# Fitting an antibody to a helix-turn-helix domain

An aspartate in a short loop between two helices marks the middle of our site, with charged side chains to one side and a hydrophobic patch to the other. The target is an HTH cro/C1-type domain-containing protein, and the binder is an antibody Fv. All structures and outcomes here are computed rather than measured, so read each binding effect as a prediction.

Target sequence: MYHRIRDLREDKDLNQEQLAKLLNISQTTYSRYESGKLDIPTQSLIKLADFYSTSVDYLLNLTDHQKPYPRN

Starting design: VH: DVQLQESGPSLVKPSQTLSLTCSVTGDRIRYMKWSWIRKFPGNRLEYMGYVFFGDDTNYNPSLKSRISITRDTSKNQYYLDLNSVTTEDTATYYCANLADNYWGQGTLVTVSA VL: DIVLTQSPATLSVTPGNSVSLSCRASQSVSNRLHWYQQKSHESPRLLIKYASKRESGIPSRFRGRGRGTRFRLSINSVETEDFGMYFCQQRSPNSVTFGGGTKLEIK

Backbone model:
Amino acid sequence: MYHRIRDLREDKDLNQEQLAKLLNISQTTYSRYESGKLDIPTQSLIKLADFYSTSVDYLLNLTDHQKPYPRN
Amino acid sequence: DVQLQESGPSLVKPSQTLSLTCSVTGDRIRYMKWSWIRKFPGNRLEYMGYVFFGDDTNYNPSLKSRISITRDTSKNQYYLDLNSVTTEDTATYYCANLADNYWGQGTLVTVSA
Amino acid sequence: DIVLTQSPATLSVTPGNSVSLSCRASQSVSNRLHWYQQKSHESPRLLIKYASKRESGIPSRFRGRGRGTRFRLSINSVETEDFGMYFCQQRSPNSVTFGGGTKLEIK
């Protein structure tokens, strides 16, 4: 369960259909990503981190540091 | 830092179209909801609508027949067109990204003969 | 659509006293109710998000509470800089509305 991904979406005033459009997937697929019923593809995680200006580690609860790390 | 700036005429005649531009710096407008809000002389605020990714829009039902919100991602700008204005459309118009708490400074538009 | 009713329309207060402003929603908005201050010739300033969370840089004398349909903004020990308009706002993916406002003025 990736509650940070849901919290970030709700903080942007987006419903799941709008988030799915940003990722170019169905709303049903996005719902399964957010609930943890389907593993999130790496490319989708990278897109989500970019949309929210954060790191993949933050999205996955591996750190509490929300600002993204520098990238090469 | 993100900055929003409204521009356009300060005086519009009744029955004409009010057209405003919001120029955004410090963030790309492609992905989020970008809104217009207005404040009337009596200090009442009215949400007008937004434009979103894929040029999707959502408008205040009271304005739906007269309003158009569009964007140009290459210029990082979005626009308000309000048709068939009357003196009751005199207000200060703000562009905003409400979720991220970005507001323009506002521009007063007076509708008068 | 959701109607937000603010009361009172005007509140007169002597600096140093405390006030409470009311916002009532026509249907439940859960905690998705936000408070703004607007002074003359300025853009709206976000004070409280999600009913009770102060925005960064907002003094602790501003406090919000409520859930569902009834919300209040409290200002403890009002300062001269606090006079102006106060608006509640609800936001959802499909709807944004503002209350009619409360004018806070010096008594």
């Amino acid at each position: 369960m990736y509650h940070r991904i849901r919290d970030l979406r709700e903080d942007k005033d987006l419903n799941q259909e709008q988030l799915a459009k940003l990722l170019n997937i169905s709303q049903t697929t996005y719902s399964r990503y957010e609930s943890g019923k389907l593993d999130i593809p790496t490319q989708s995680l990278i897109k989500l981190a970019d949309f929210y200006s954060t790191s993949v580690d933050y999205l996955l609860n591996l750190t509490d540091h929300q600002k993204p790390y520098p990238r090469n | 830092d993100v900055q929003l700036q409204e521009s356009g005429p300060s005086l519009v005649k009744p029955s004409q179209t009010l057209s405003l531009t919001c120029s955004v710096t410090g963030d790309r407008i492609r992905y989020m909801k970008w809104s217009w809000i207005r404040k009337f002389p009596g200090n009442r605020l009215e949400y007008m609508g937004y434009v979103f990714f894929g040029d999707d829009t959502n408008y205040n039902p009271s304005l739906k027949s007269r309003i158009s919100i569009t964007r140009d991602t290459s210029k990082n700008q979005y626009y308000l067109d309000l048709n068939s204005v009357t003196t009751e459309d005199t207000a200060t118009y703000y562009c905003a990204n409400l979720a991220d708490n970005y507001w323009g400074q506002g521009t007063l538009v007076t509708v008068s003969a | 659509d959701i109607v937000l009713t603010q009361s009172p329309a005007t509140l007169s207060v002597t600096p140093g006293n405390s006030v409470s402003l009311s916002c009532r929603a026509s249907q439940s908005v859960s905690n998705r109710l936000h408070w703004y201050q607007q002074k003359s010739h300025e853009s709206p300033r976000l004070l409280i998000k999600y009913a009770s969370k102060r925005e960064s840089g907002i003094p602790s004398r501003f406090r919000g509470r409520g859930r569902g349909t009834r919300f209040r903004l409290s200002i403890n020990s009002v300062e001269t800089e606090d006079f102006g308009m106060y608006f509640c706002q609800q936001r959802s993916p499909n709807s944004v509305t503002f209350g009619g406002g409360t004018k806070l003025e010096i008594k």

Binder residues carry HC for the heavy chain or LC for the light, numbered sequentially along each chain. Residues without either label belong to the target.

At the start, that aspartate, Asp13, forms a salt bridge with LC Arg91, while its backbone hydrogen-bonds to HC Lys33. HC Tyr31, HC Phe52 and HC Phe53 cover the patch of Leu14, Leu22 and Phe51. HC Asp100 pairs with Lys12, and HC Asp56 with Lys21. This design is our first running best.

## Variant 1

Problem: Can you work out how HC Y50S, HC A99N and LC P93Y affect recognition of the target?

Solution: Predicted recognition suffers. In CDR-H3, HC Asn99 adds hydrogen bonds to Asp13 and the Asp11 backbone. However, the short HC Ser50 loses the bond to Gln18, as does HC Lys33, and LC Tyr93 gives up proline's contact with Asp13. Coverage of Leu22 also thins. These losses may outweigh the new bonds.

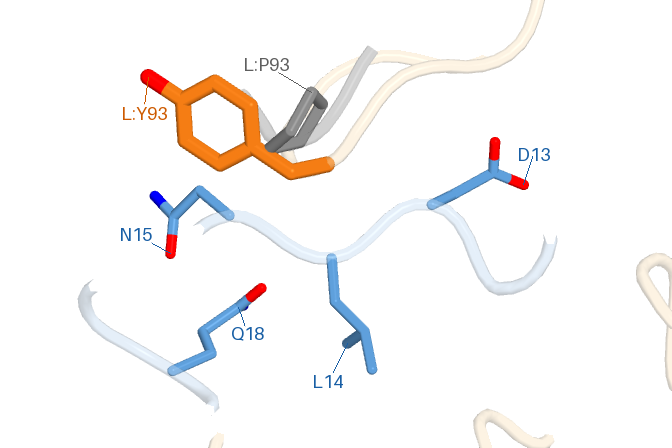
LC P93Y near target Asp13, Leu14, Asn15 and Gln18, with the old side chain gray, the new one orange and target residues blue. In every panel, a dashed line is a polar contact in that particular model; only those that persist from model to model count as bonds in the text.

## Variant 2

Problem: How does the variant with HC F52L and HC N101D fare against the running best?

Solution: It fares worse in the model. In CDR-H2, HC Leu52 still meets Leu14 and Gln18 but misses Leu22, suggesting that the patch needs the reach of a ring. HC position 101 has no lasting contact before or after, though its new charge could contribute.

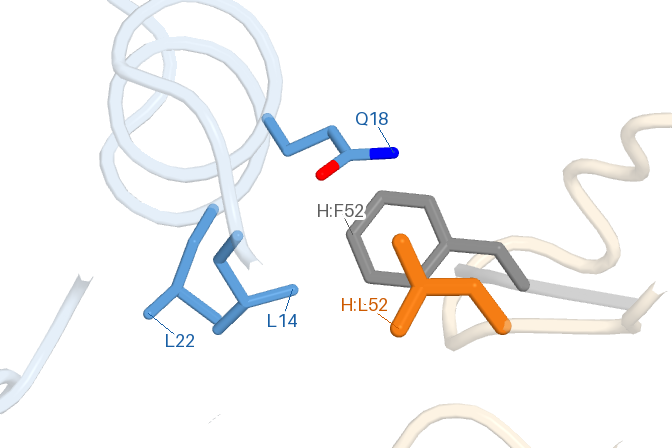
HC F52L beside target Leu14, Gln18 and Leu22.

## Variant 3

Problem: Is binding better after HC F53L, HC A99R and LC R91Y, or not?

Solution: No, it is predicted to be far worse, and the binder cannot be placed reliably. We can reason only from the old contacts: LC Tyr91 cannot supply the charge that paired with Asp13, and HC Arg99 would put a bulky cation where alanine touched Lys12.

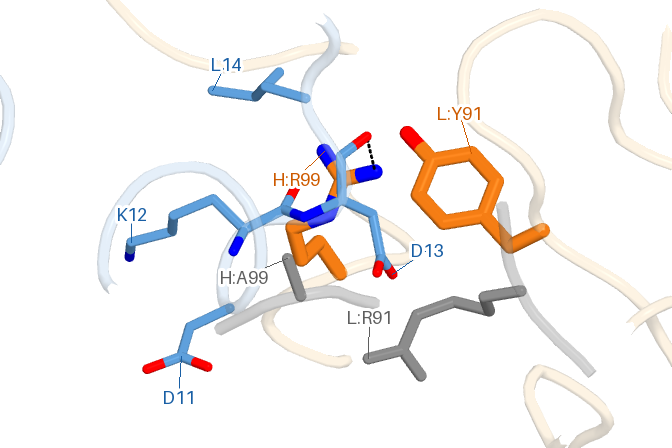
HC A99R and LC R91Y with target Asp11, Lys12, Asp13 and Leu14.

## Variant 4

Problem: What do HC F53N, HC D56S and LC Y50R do to recognition?

Solution: Modelled recognition suffers. In CDR-L2, LC Arg50 trades a hydrogen bond to Asp11 for salt bridges with Glu10 and Asp11. Meanwhile Lys21 loses both the ring of HC Phe53 and the charge of HC Asp56, although HC Asn53 still touches Leu22. The new charge pairs apparently fail to compensate.

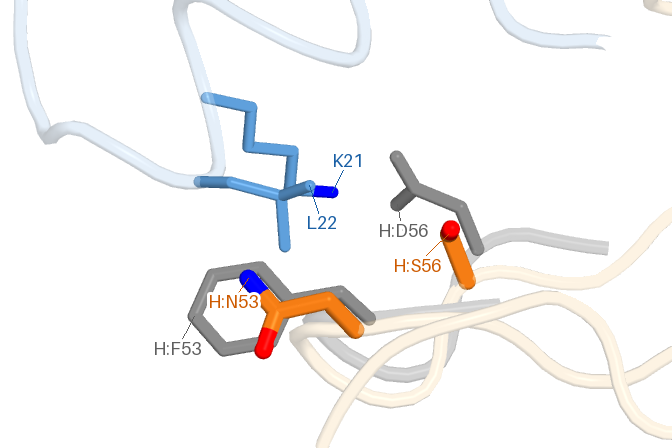
HC F53N and HC D56S beside target Lys21 and Leu22.

## Variant 5

Problem: How does the combination of HC F53M, HC D100W and LC P93I fare?

Solution: It fares far worse in the prediction, with no trustworthy arrangement of the complex. HC Trp100 removes the charge that paired with Lys12, a plausible cost. The other substitutions disturb residues lying against Leu22 and the Asp13 loop, so the blame cannot be assigned.

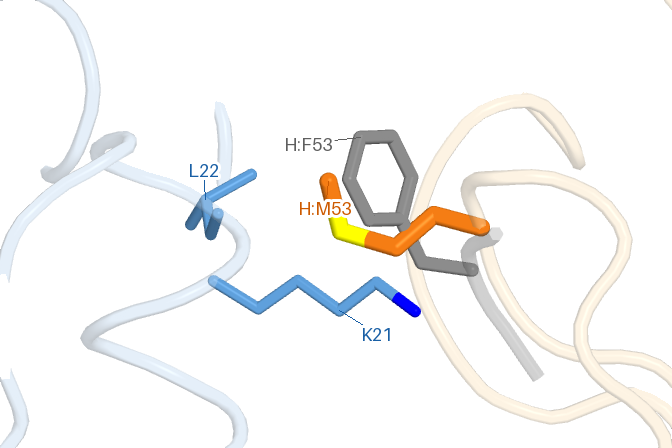
HC F53M with target Lys21 and Leu22.

## Variant 6

Problem: Is binding better after HC M32K and LC Y50N, or not?

Solution: Better, yes, by prediction, and both substitutions enter the running best. The smaller LC Asn50 keeps the hydrogen bond to Asp11. LC Arg32 now rests against Glu10, and HC Lys33 against Leu14. HC Asp56 switches from Lys21 to Gln18, and HC Tyr31 leaves Phe51.

In CDR-H1, HC Lys32 replaces methionine's contact with Lys12 by a nearby like charge, normally a penalty. The contacts therefore explain the gain only partly, and neither substitution earns the credit alone.

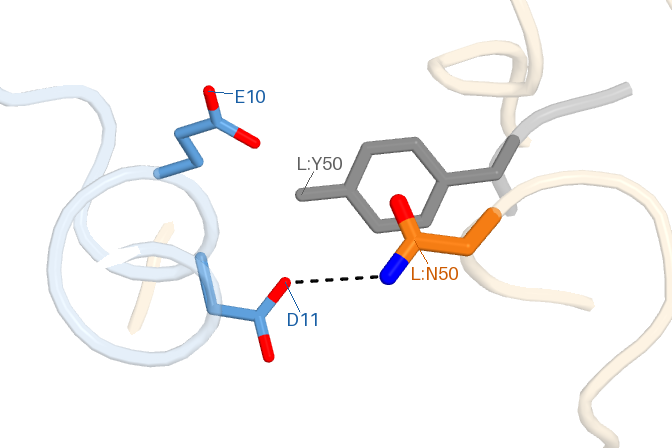
LC Y50N beside target Glu10 and Asp11.

## Variant 7

Problem: Can you tell me the effect of HC Y50F and HC L98I on recognition?

Solution: Predicted recognition looks essentially the same, so the running best stays. Lacking a hydroxyl, HC Phe50 only grazes Gln18, and HC Ile98 loses a faint contact with Asp13. LC Asn94 picks up a hydrogen bond to Gln18, which may offset the one tyrosine supplied.

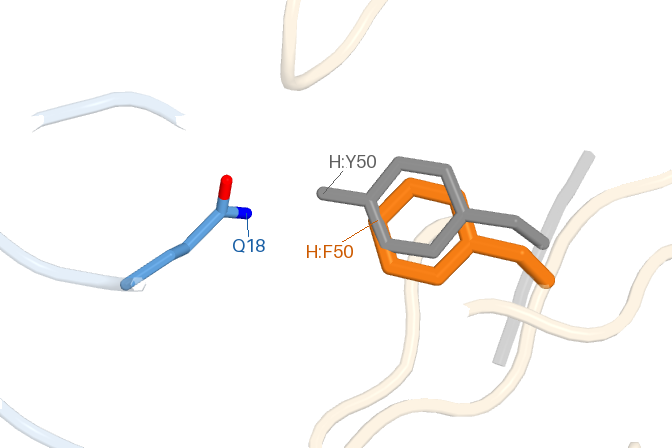
HC Y50F beside target Gln18.

## Variant 8

Problem: How does the variant with HC Y31T and HC A99E compare with the running best?

Solution: It is predicted to fare far worse, and its position on the target is uncertain. HC Thr31 offers much less surface than the tyrosine that lay against Leu22. HC Glu99 might attract Lys12, but it could also crowd alanine's space and repel Asp11 and Asp13.

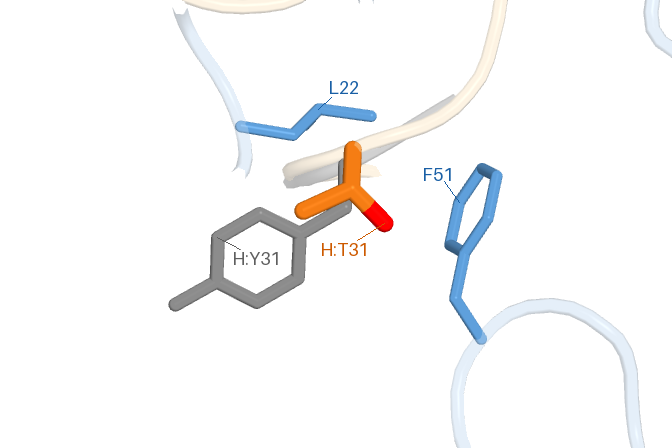
HC Y31T with target Leu22 and Phe51, the variant overlaid on the earlier design's pose.

## Variant 9

Problem: Is binding better after HC K32M, LC R32K and LC N50Y?

Solution: No, computed binding is worse. The reversions give HC Met32 contact with Lys12 and Phe51, and LC Tyr50 still bonds to Asp11. In CDR-L1, LC Arg32 had held the Glu10 backbone and paired with Asp13, whereas lysine merely brushes Glu10. Arginine's broad guanidinium group may matter beyond its charge, though the reversions cloud that inference.

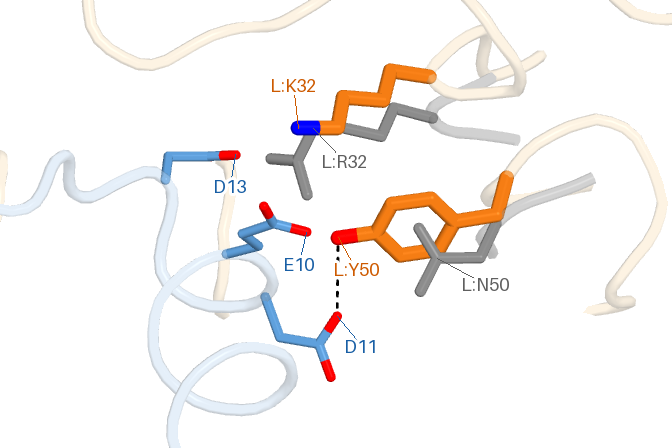
LC R32K and LC N50Y near target Glu10, Asp11 and Asp13.

## Variant 10

Problem: What happens to recognition with LC R32L and LC N50V?

Solution: Recognition suffers greatly in the model. Neither new side chain keeps a stable hold on the target, so the bonds these positions made to Glu10, Asp11 and Asp13 disappear. Hydrocarbon side chains seem poor partners for this acidic stretch.

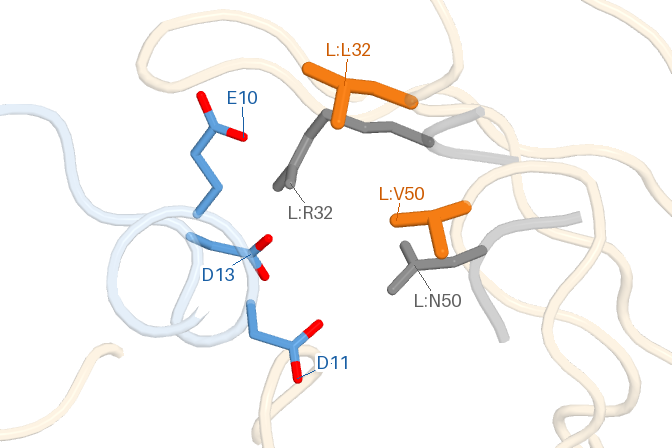
LC R32L and LC N50V near target Glu10, Asp11 and Asp13.

## Variant 11

Problem: Could you describe how the variant with HC D55G, LC S30G and LC S92K fares?

Solution: It fares better in the prediction, and all three substitutions join the running best. None of these positions steadily touches the target, before or after. Elsewhere, HC Asp56 leaves Gln18 to pair with Lys21 again, and LC Arg32 exchanges its bonds to Asp13 and the Glu10 backbone for a salt bridge with Glu10.

Glycines may let the loops settle differently, and a more positive binder may suit the acidic stretch, but no direct contact explains the gain.

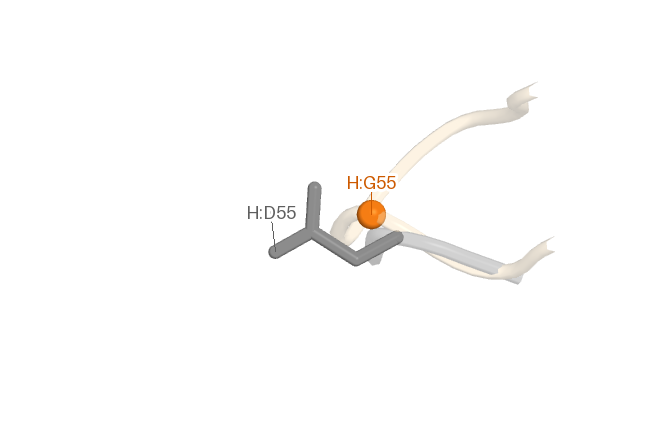
HC D55G, with no target residue near enough to be drawn.

## Variant 12

Problem: Do HC K33R, LC R32Y and LC P93Y make binding better, or not?

Solution: No, expected binding is far worse, and no dependable complex emerges. HC Lys33 had reached Asp13, Leu14 and Gln18, LC Arg32 had paired with Glu10 and Asp11, and LC Pro93 had fitted against the target's loop. Added bulk and lost charge could both be responsible.

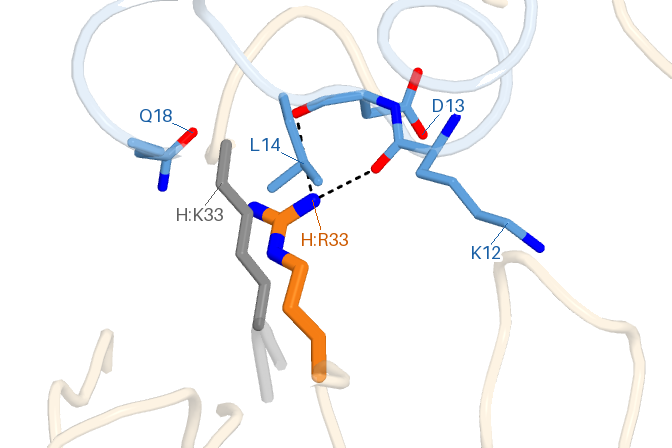
HC K33R with target Lys12, Asp13, Leu14 and Gln18.

## Variant 13

Problem: How do HC N58S and LC P93S change recognition of the target?

Solution: Predicted recognition suffers. In CDR-L3, LC Pro93 lay along Asp13, Leu14 and Asn15, and serine keeps none of that. HC position 58 has no steady contact either way, so losing proline's compact, rigid ring is the likelier cause.

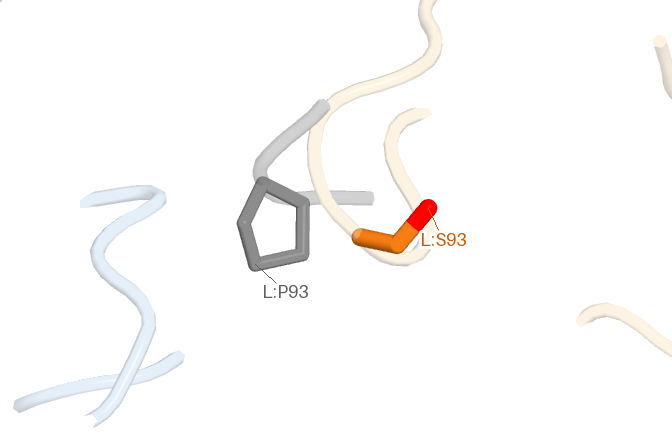
LC P93S, with the old binder overlaid on the new pose and no target residue near enough to be drawn.

## Variant 14

Problem: How does the variant carrying HC F53D, HC G54E and LC R91A fare?

Solution: Far worse, according to the model, which cannot settle on a placement. HC Asp53 and HC Glu54 might seem good partners for Lys21, but the ring that covered Leu22 is gone. LC Ala91 also removes a salt bridge partner from Asp13. Either loss could be costly.

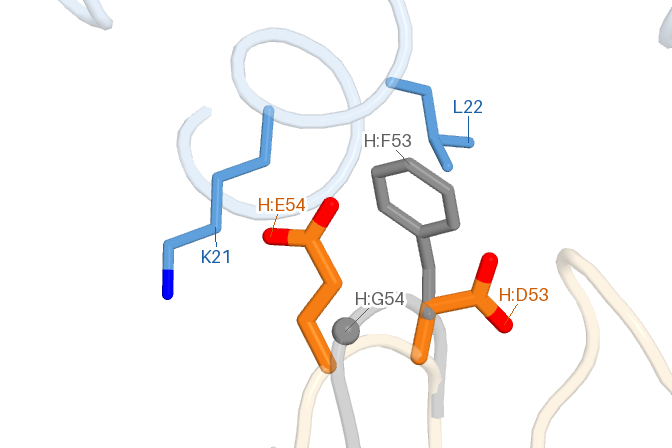
HC F53D and HC G54E with target Lys21 and Leu22.

## Variant 15

Problem: Is binding better after HC G54D and LC R32K, or not?

Solution: No, it is predicted to be far worse. HC Asp54 forms a salt bridge with Lys21, which glycine only skimmed, but HC Phe52 and HC Phe53 both come off Leu22. LC Lys32 also drops arginine's salt bridges with Glu10 and Asp11. The new charge pair seems a poor exchange for damage on both sides of the site.

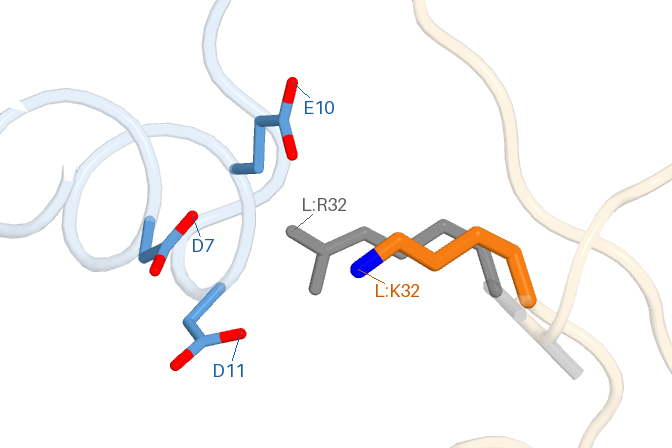
LC R32K near target Asp7, Glu10 and Asp11.

## Variant 16

Problem: Can you work out what HC Y31K, HC F52Y and HC D56F do to recognition?

Solution: Modelled recognition suffers badly. HC Lys31 keeps Leu22 but not Phe51, and HC Tyr52 bonds to the Gln18 backbone while leaving Leu22. HC Phe56 spreads over Glu17, Gln18 and Lys21 at the cost of a salt bridge. The added contacts probably cannot replace that charge pair and the lost hydrophobic cover.

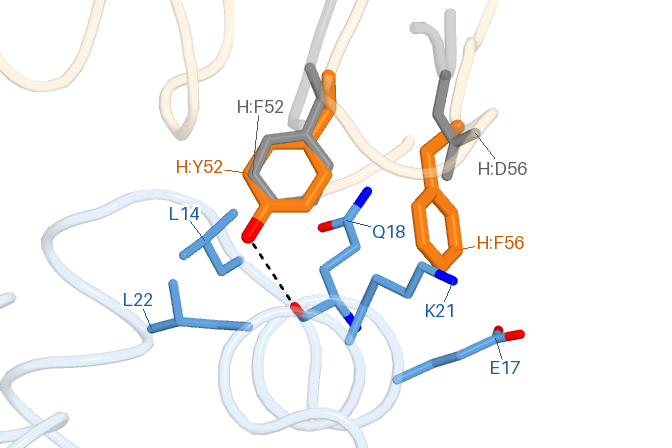
HC F52Y and HC D56F beside target Leu14, Glu17, Gln18, Lys21 and Leu22.

## Variant 17

Problem: Briefly, how does the variant with HC A99S and LC N94G fare?

Solution: It fares worse in the prediction. HC Ser99 meets Lys12 as alanine did, and LC Gly94 loses only glancing contacts with Asn15 and Gln18. Its neighbour LC Pro93, however, slips off Asp13 and Leu14, perhaps because glycine loosens the loop that presents it.

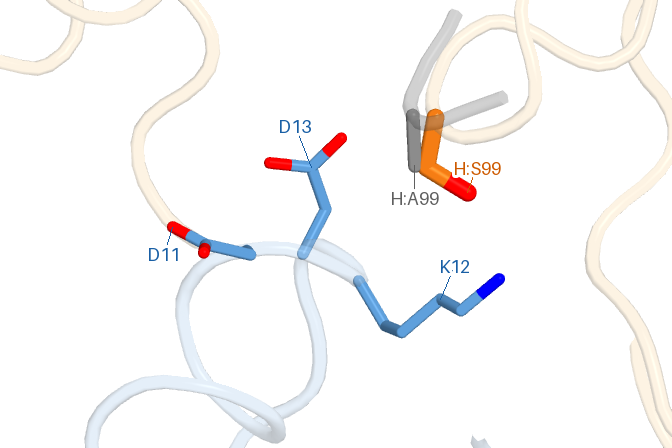
HC A99S near target Asp11, Lys12 and Asp13.

## Variant 18

Problem: Is binding better after HC F52L, LC N50Y and LC P93S?

Solution: No, computed binding is far worse, and the complex is too uncertain to read new contacts from. The replaced residues had engaged the hydrophobic patch, Asp11 and the Asp13 loop. Each substitution has already appeared in a poorer variant, so their costs may add up.

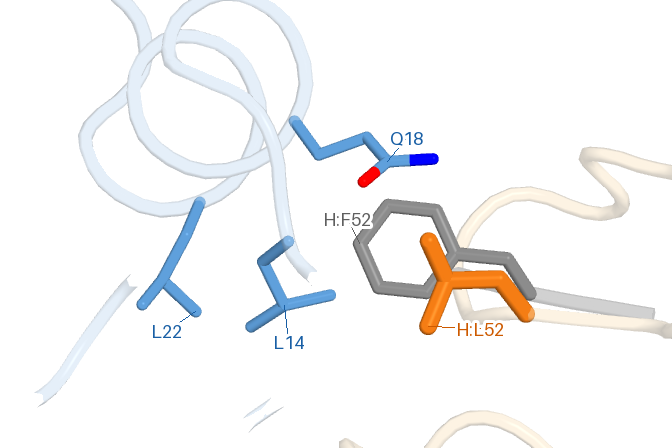
HC F52L with target Leu14, Gln18 and Leu22.

## What this target wants

The best design overall is variant 11, carrying HC M32K, HC D55G, LC S30G, LC Y50N and LC S92K. It is predicted to bind far better than the starting design, with moderate confidence in the modelled interface.

Final design: VH: DVQLQESGPSLVKPSQTLSLTCSVTGDRIRYKKWSWIRKFPGNRLEYMGYVFFGGDTNYNPSLKSRISITRDTSKNQYYLDLNSVTTEDTATYYCANLADNYWGQGTLVTVSA VL: DIVLTQSPATLSVTPGNSVSLSCRASQSVGNRLHWYQQKSHESPRLLIKNASKRESGIPSRFRGRGRGTRFRLSINSVETEDFGMYFCQQRKPNSVTFGGGTKLEIK

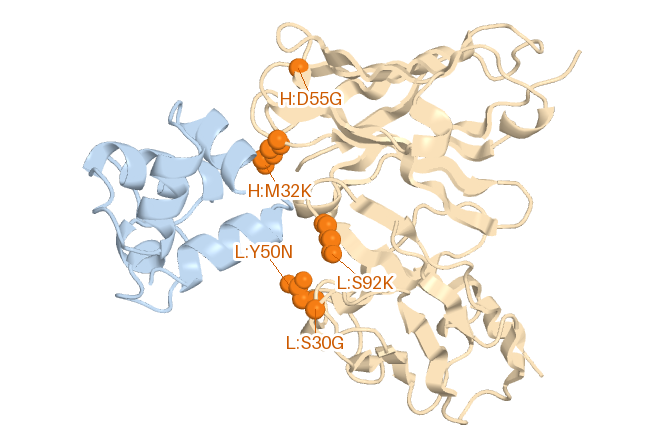
The whole final complex, with the target pale blue, the binder pale orange and side chains that differ from the start as orange spheres.

Because substitutions always come in groups here, advice on any single position is an inference. The predictions favor aromatic cover over Leu14, Leu22 and Phe51, supplied by HC Tyr31, HC Phe52 and HC Phe53. Around the Asp13 loop they favor the positive charges of HC Lys33 and LC Arg91, together with the compact LC Pro93.

At Glu10 and Asp11, the preferred partners are LC Arg32 and a small hydrogen-bonding residue, LC Asn50, which arrives together with HC Lys32. The acidic HC Asp100 and HC Asp56 answer Lys12 and Lys21, and HC Ala99 seems best left small and nonpolar. The hydroxyl of HC Tyr50 looks dispensable, and loop positions outside direct contact offer room for gains.

The predictions argue against lysine or uncharged residues in place of LC Arg32, hydrocarbon side chains facing Glu10 and Asp11, and replacing LC Arg91 or LC Pro93. They also disfavor new polar bonds bought at the expense of the rings covering Leu22.